Binder edits against the DUF1359 domain-containing protein from Ligilactobacillus

Target sequence: MKMEIEMQERLEICKGKIAELETKLKKDMKRMNRVIESDRGLFNLAHLRSMSLHVHDVCVDLEHWYLMLDVLEHITEEVDDNEDQQ

Starting binder sequence: EEEEEEEEEEEEEEEEEEERRRRRRRSRSERKTHAKLLRAARAFRKLRKSGPSDGEKRAIIEIALALYDEYWRAWEERERRRRQ

The predicted pose of the binder on its target:
């Protein structure tokens, strides 16, 4: 009972982190697109490479939080698995 | 105006180098974290399909909570180091 409440709290936090990182990813991708479309002169590859490394970090964090979500949702999907076994 | 642009570029270059150093340190840790989470997800899925007892269900919840707390602490530490 108390343990299920703690599980639900962590699940909600996990979903919140995923949403934050997804928003950050979208923002980062828009910023990169603006750099690519800039007419102000030479395309700065060092800057773009740096931005892509940051995007990589965000994606790695998202992957880990998605896996964590899968772990946490295992408990919440228990009823559906029982039906599937039938 | 031109001087401001150069300062911004220098700050971005320093940030890039700092992130590259962090990435090199995180790469091994990231792979270990990924493997641990993946194994846990697979193990819990398999146990779920086997029809766990009440005791096994309780153990799964405890393990999931512990794994979450471990990952949360590691993630917070990495974020703190990013800001340094």
């Amino acid at each position: 009972m108390k343990m299920e409440i703690e599980m639900q709290e962590r699940l909600e936090i996990c979903k919140g982190k995923i949403a934050e990182l997804e928003t950050k990813l979208k923002k980062d991708m828009k910023r990169m697109n603006r750099v690519i479309e800039s007419d102000r002169g030479l395309f700065n590859l060092a800057h773009l490479r740096s931005m892509s490394l940051h995007v990589h970090d965000v994606c790695v964090d998202l992957e880990h939080w998605y896996l964590m979500l899968d772990v946490l949702e295992h408990i919440t999907e228990e009823v559906d698995d029982n039906e599937d076994q039938q | 105006e031109e001087e401001e642009e150069e300062e911004e570029e220098e700050e971005e270059e320093e940030e890039e180098e700092e992130e590259r150093r962090r990435r090199r340190r995180r790469s091994r840790s990231e792979r270990k974290t990924h493997a641990k989470l993946l194994r846990a997800a697979r193990a819990f899925r398999k146990l779920r399909k086997s029809g766990p007892s009440d005791g096994e269900k309780r153990a799964i919840i405890e393990i999931a909570l512990a794994l979450y707390d471990e990952y949360w602490r590691a993630w917070e530490e990495r974020e703190r180091r990013r800001r340094q």

All structures and binding effects described here are computed predictions, not laboratory measurements.

1. Q: Are the binder edits R23N and R45L a good idea or a bad idea? A: A bad idea; predicted binding drops. R23 in helix 1 rests against target L53, and R45 in helix 2 forms a salt bridge with target D70. The mutant has no reliable pose. Leucine cannot keep that charge pair, but either edit could be responsible.

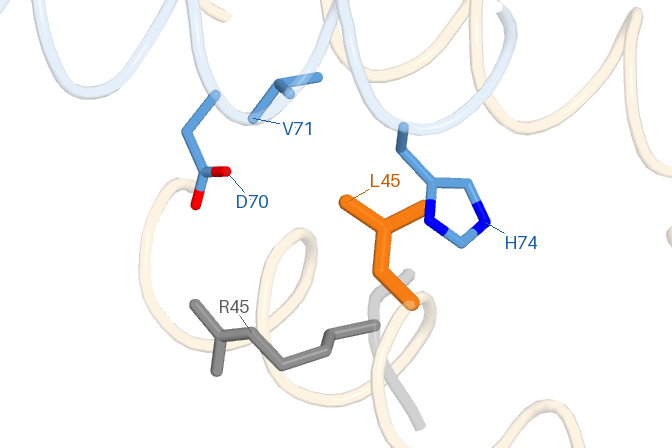
R45L overlaid on the earlier pose near target D70, V71 and H74, with the old side chain gray, the new one orange and target residues blue. Throughout, dashed lines are the polar contacts of just the one model drawn; only those that persist from model to model count as bonds in the text.

2. Q: Is L67F worth synthesizing for tighter binding? A: No, it is predicted to bind worse. Binder L67 in helix 3 only grazes target M68, and the mutant cannot be placed with confidence. So little contact does not explain the drop.

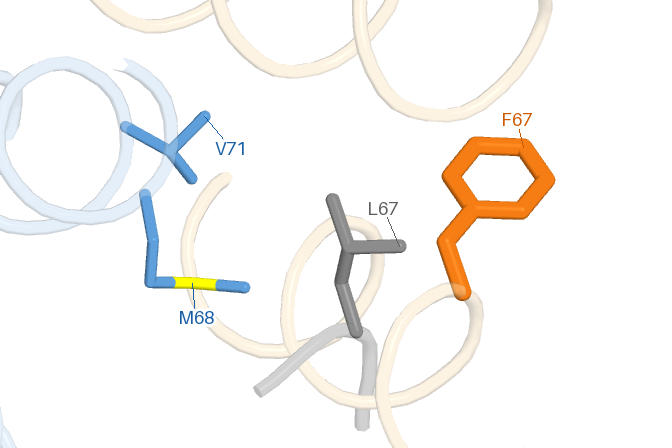
L67F overlaid on the earlier pose near target M68 and V71.

3. Q: Does E16Y change the binder's hold on the target? A: Not really; the predicted hold is about the same. E16 in helix 1 has no stable partner. Tyrosine reaches target R49 without evident benefit, so it is not kept.

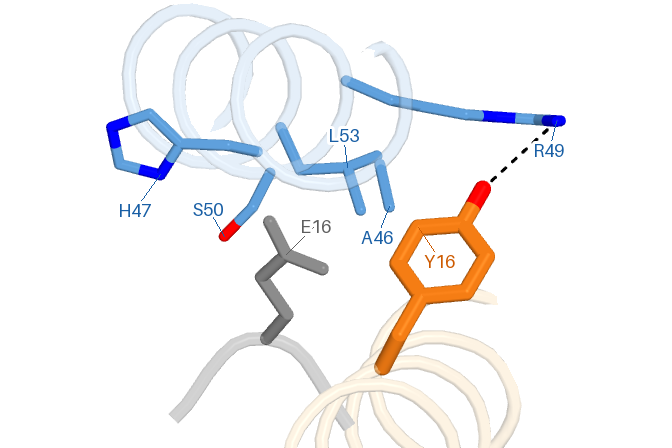
E16Y near target R49, S50 and L53.

4. Q: Is R48Q better, worse or a tie? A: Worse, by prediction. R48 in helix 2 lies against target E77 and E78, forming a salt bridge with E77. The mutant's placement is uncertain, but neutral glutamine plausibly suits this acidic patch less well.

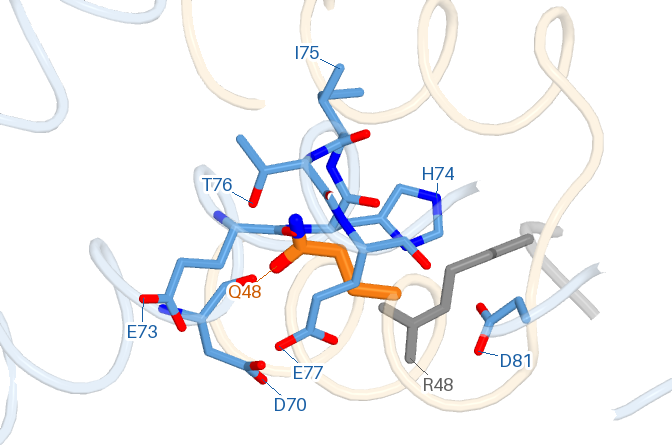
R48Q overlaid on the earlier pose near target H74, E77 and D81.

5. Q: Are R23N, A41F and L65F together a good idea? A: No, computed binding falls. R23 contacts target L53, A41 in helix 2 contacts target D70, and L65 in helix 3 nestles against target E6, M7 and R10. No dependable pose emerges. The new rings may crowd the interface, though no edit is isolated.

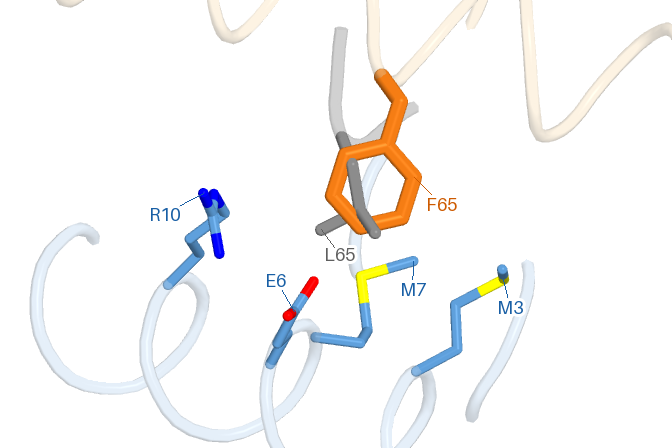
L65F overlaid on the earlier pose near target M3, E6, M7 and R10.

6. Q: Is the K57R, Y68F mutant worth making? A: Yes, it is predicted to bind far better and becomes the working design. Both edits lie in helix 3. K57 brushes target E78, while R57 has no lasting contact. F68 keeps tyrosine's contacts with target R10, W65, M68 and L72 and adds I13. Dropping the hydroxyl may suit this largely hydrophobic patch, although the edits come as a pair. The gain comes despite binder R48 losing its salt bridge to target E77.

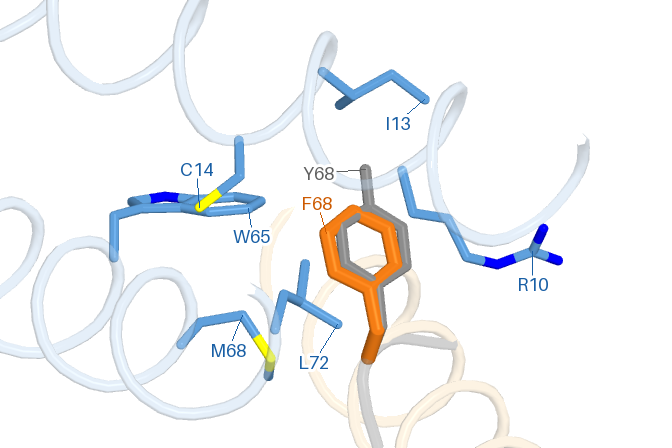
Y68F among target R10, I13, C14, W65, M68 and L72.

7. Q: With R20H, A41K and W75F, does the binder hold on differently? A: Yes, it is predicted to hold better, and all three edits join the working design. Position 20 in helix 1 has no stable contact either way. K41 adds a salt bridge to target D70, which alanine only rests against. In helix 3, F75 keeps target W65 and trades K17 for L21 and D61. Binder loop residue R26 also gains contacts with target D57, V60 and D61, while binder E30 no longer sits near the like-charged D57. Better charge pairing may contribute, but the credit cannot be divided.

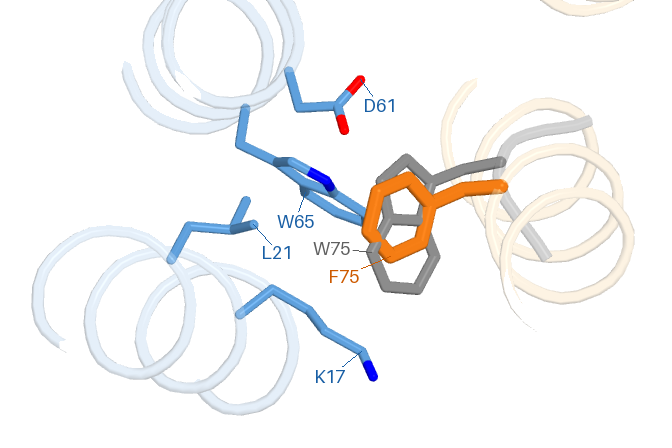
W75F near target K17, L21, D61 and W65.

8. Q: How does L37N with R58G rate: better, worse or tie? A: Far worse, as modelled. L37 in helix 2 fits against target H64, L67, M68 and V71, and R58 in helix 3 touches target M3. The mutant finds no trustworthy pose. Polar asparagine may suit that greasy surface poorly, and glycine may loosen the helix.

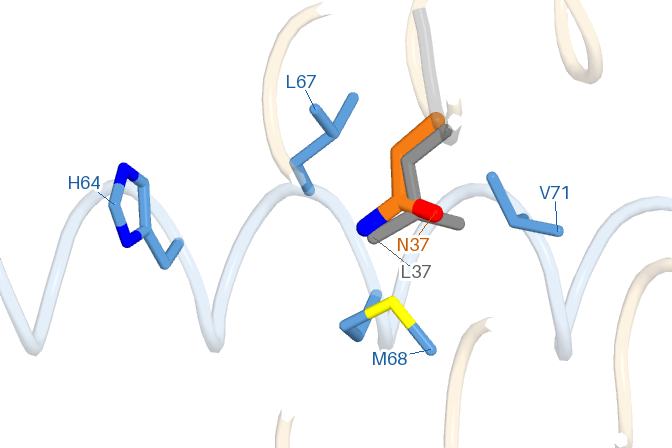
L37N near target H64, L67, M68 and V71.

9. Q: Good idea or bad idea: I61S, L65F and F68A? A: Bad idea; predicted affinity falls sharply. Along helix 3, I61 meets target M3, M7 and I75, L65 meets target E6, M7 and R10, and F68 covers the patch around target M68. The new pose is unreliable. Serine and alanine probably remove needed hydrophobic bulk, though L65F may also contribute.

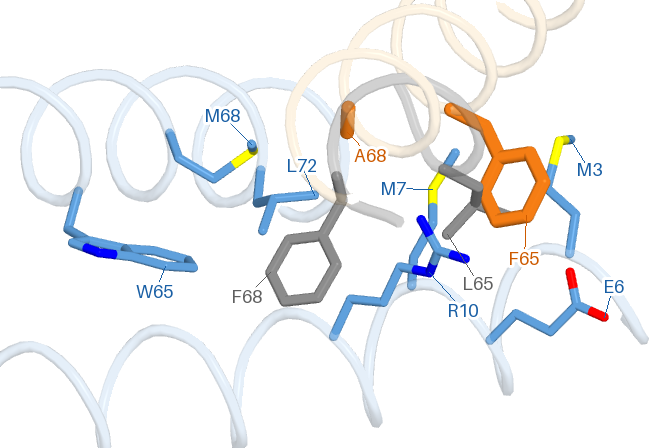
F68A and L65F near target M7, R10, W65, M68 and L72.

10. Q: Is Y71F with F75W worth synthesizing? A: Probably not; predicted binding looks unchanged, and neither edit is kept. F71 in helix 3 contacts target H64, W65 and M68 just as tyrosine does. W75 returns to target K17, leaving L21 and D61, and binder R26 loses the contacts gained in mutant 7. Unless the edits offset each other, either ring seems acceptable at each position.

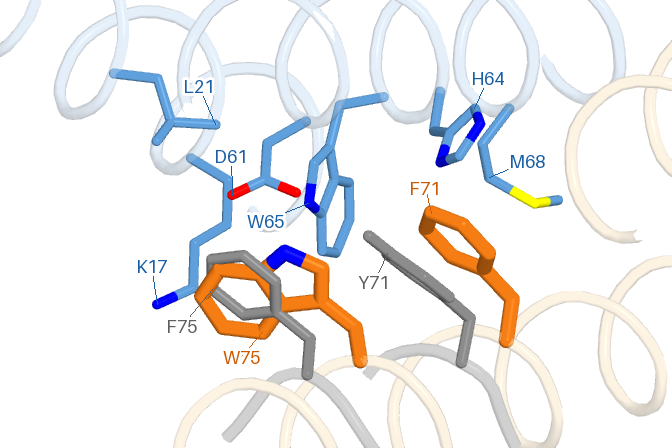
Y71F and F75W near target K17, L21, D61, H64, W65 and M68.

11. Q: Does swapping in H34K alter the hold? A: Yes, the computed hold improves, and K34 enters the working design. H34 in helix 2 leans on target H64 and L67, whereas lysine lies against target E63 and forms a salt bridge with it. A flexible, positively charged side chain probably suits that glutamate better than mostly neutral histidine.

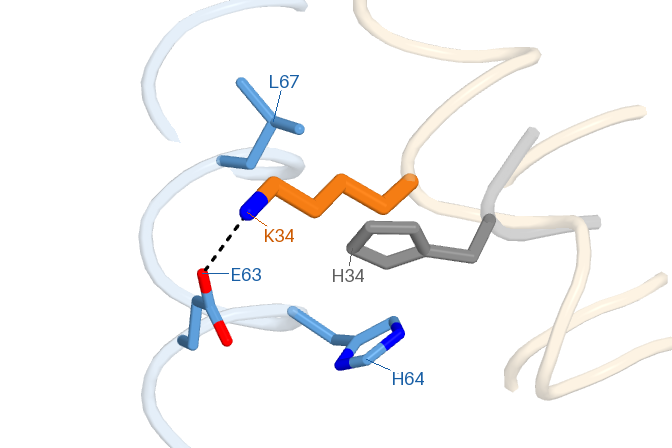
H34K near target E63, H64 and L67.

12. Q: Is E13M better, worse or a tie? A: A predicted tie, so it is left out. Neither glutamate nor methionine at this helix 1 position engages the target steadily.

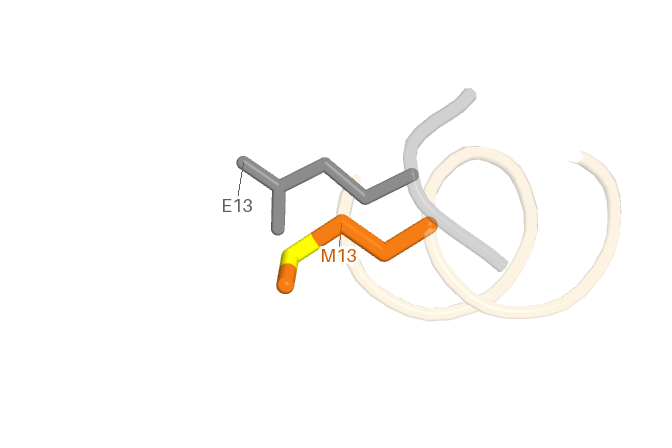
E13M, with the old binder overlaid on the new pose and no target residue close enough to draw.

13. Q: Is E16F a good idea or a bad one? A: Neither, really; predicted binding holds steady. Phenylalanine reaches target M51 and H54, where glutamate has no regular partner. As with tyrosine, the added contact seems to count for little, and the edit is dropped.

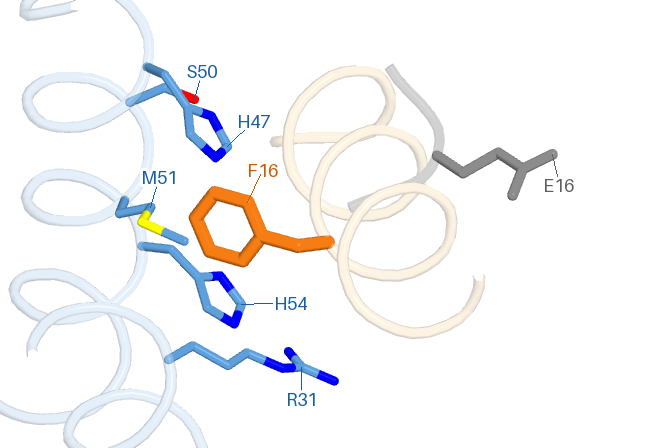
E16F near target H47, S50, M51 and H54, with the old binder overlaid on the new pose.

14. Q: Are E13M and E16F worth making together? A: Probably not; expected binding is about the same, and the working design stands. Neither position has a stable contact before or after, which suggests that the contacts of F16 in mutant 13 are incidental.

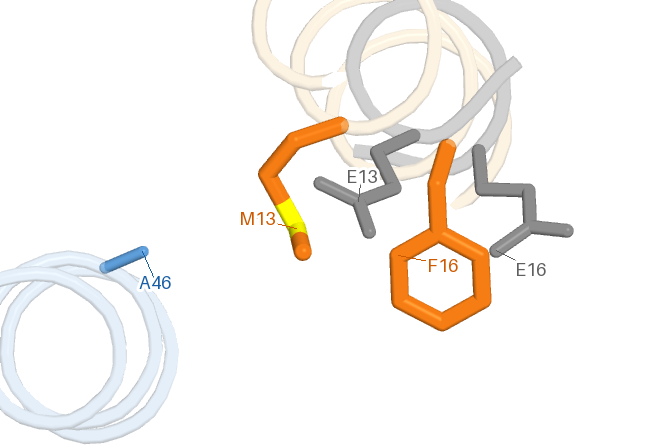
E13M and E16F with target A46, the old binder overlaid on the new pose.

15. Q: Does R23F change how the binder holds on? A: Yes, the predicted hold weakens. In the working design R23 has no consistent target contact, and phenylalanine makes none, so the contacts leave this loss unexplained.

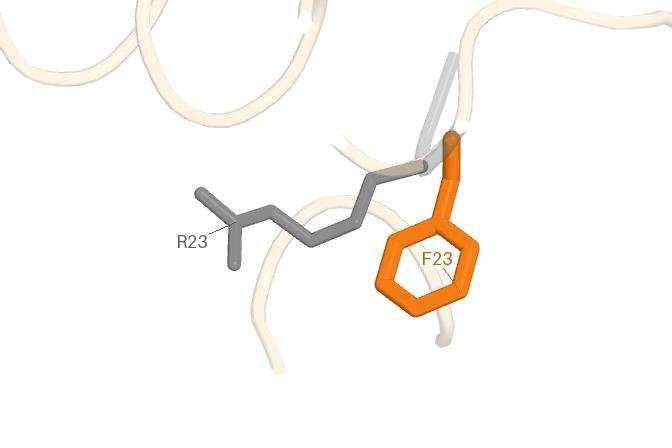
R23F, with no target residue close enough to draw.

16. Q: Better, worse or tie for E16F, E30L and W72L? A: Far worse, by prediction. F16 reaches target R49. L30 in helix 2 keeps the backbone hydrogen bond to target H64 and adds packing against V60 and H64. L72 in helix 3 still touches target I13 and W65, with a smaller side chain than tryptophan. Other contacts shift, with binder R26 losing target V60 and its hydrogen bond to the D57 backbone. Since E16F alone is neutral, E30L, W72L or both are the likelier cause.

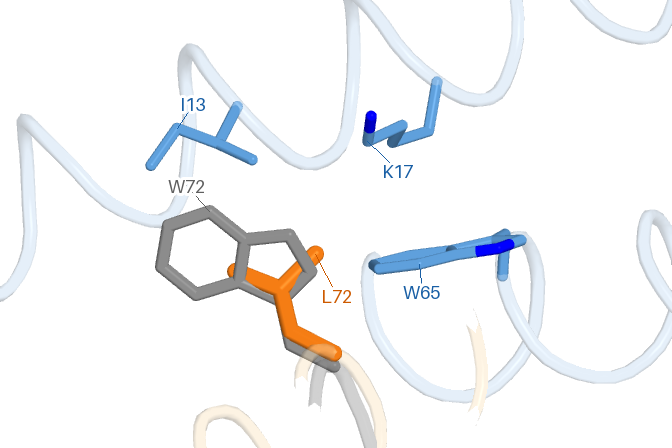
W72L near target I13, K17 and W65.

17. Q: Are E5D, E13M and E16F a good idea? A: Neither good nor bad; modelled binding stays level, and none is kept. These helix 1 positions lack stable target contacts before and after, which probably explains their tolerance.

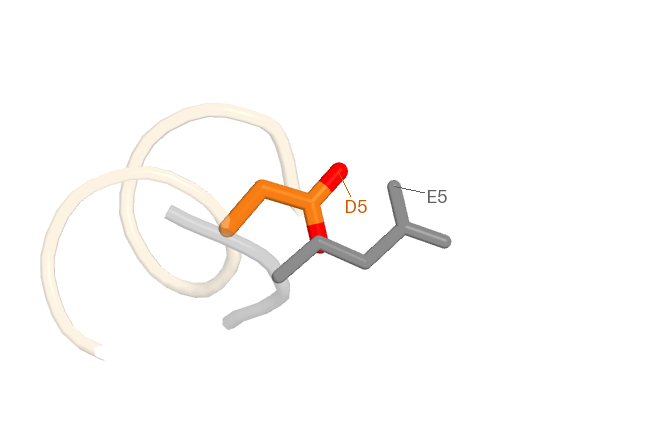
E5D, with no target residue close enough to draw.

18. Q: Is R48N worth synthesizing? A: No, it is predicted to bind far worse. In the working design, R48 forms a salt bridge with target D81. Short, neutral asparagine only skims target H74 and E78, and binder R26 also loses contacts with target D57 and V60. Taken with R48Q, this suggests that the position needs arginine's charge and reach.

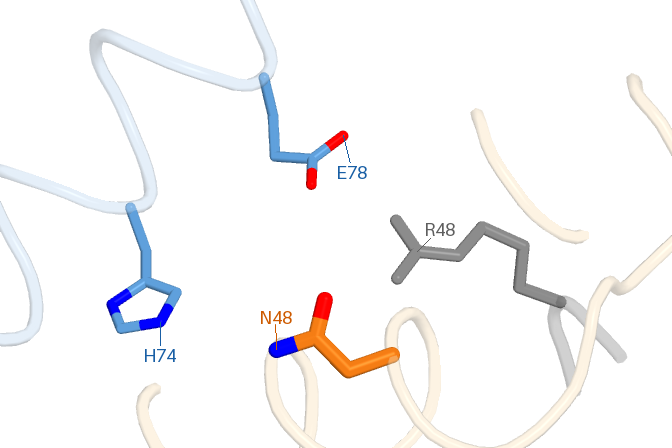
R48N near target H74 and E78, with the old binder overlaid on the new pose.

19. Q: Does F68Y make any difference to the hold? A: Yes, the predicted hold loosens, so F68 stays. Tyrosine keeps target R10, W65, M68 and L72 but loses I13 and C14, while binder W72 picks up target K17. This lone reversal supports a role for Y68F in mutant 6, probably because the hydroxyl keeps the ring from settling into the patch.

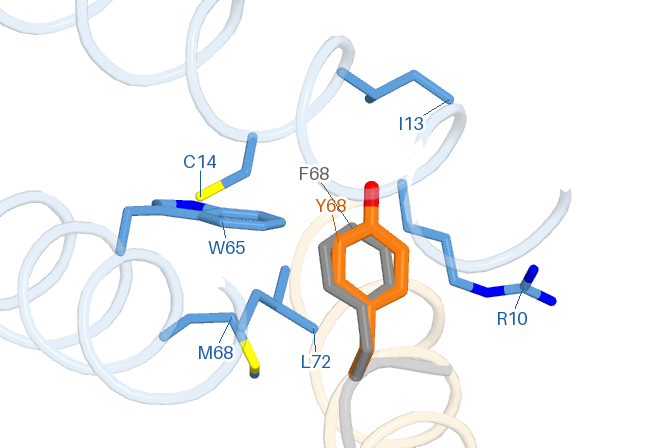
F68Y among target R10, I13, C14, W65, M68 and L72.

The best design overall is mutant 11, carrying R20H, H34K, A41K, K57R, Y68F and W75F. It has a confidently modelled interface and is predicted to bind far better than the starting binder.

Its sequence: EEEEEEEEEEEEEEEEEEEHRRRRRRSRSERKTKAKLLRAKRAFRKLRKSGPSDGERRAIIEIALALFDEYWRAFEERERRRRQ

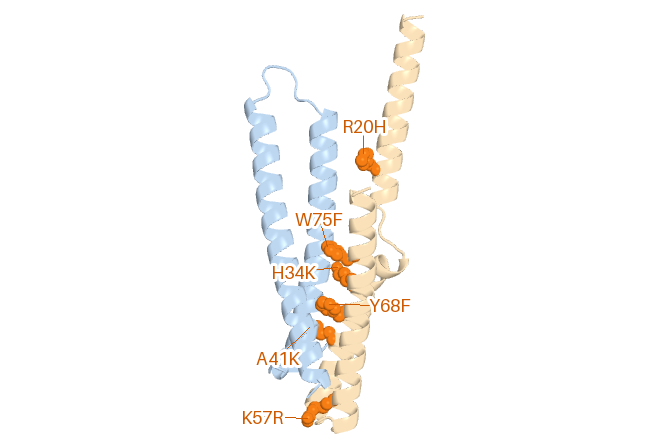
The whole final complex, with the target pale blue, the binder pale orange and side chains that differ from the start as orange spheres.

The predictions favor a binder that covers the target's hydrophobic surface with helices 2 and 3. Position 68 prefers phenylalanine to tyrosine against target I13, C14, W65, M68 and L72. Binder L37, I61, L65 and W72 supply further nonpolar packing, although they change only in combined edits. Aromatic rings at binder positions 71 and 75 meet target W65, with some apparent freedom in which ring is used.

The target's acidic residues favor long, positive partners. Single edits support binder K34 opposite target E63 and binder R48 near target D81. Binder K41 with target D70, and binder R26 with target D57 and D61, fit the pattern without being tested alone.

The predictions argue against neutral amides at binder position 48, phenylalanine at 23 or 67 and, less certainly, phenylalanine at 65 or smaller side chains in the hydrophobic center. The edits tried at positions 5, 13 and 16 bring no expected gain in binding.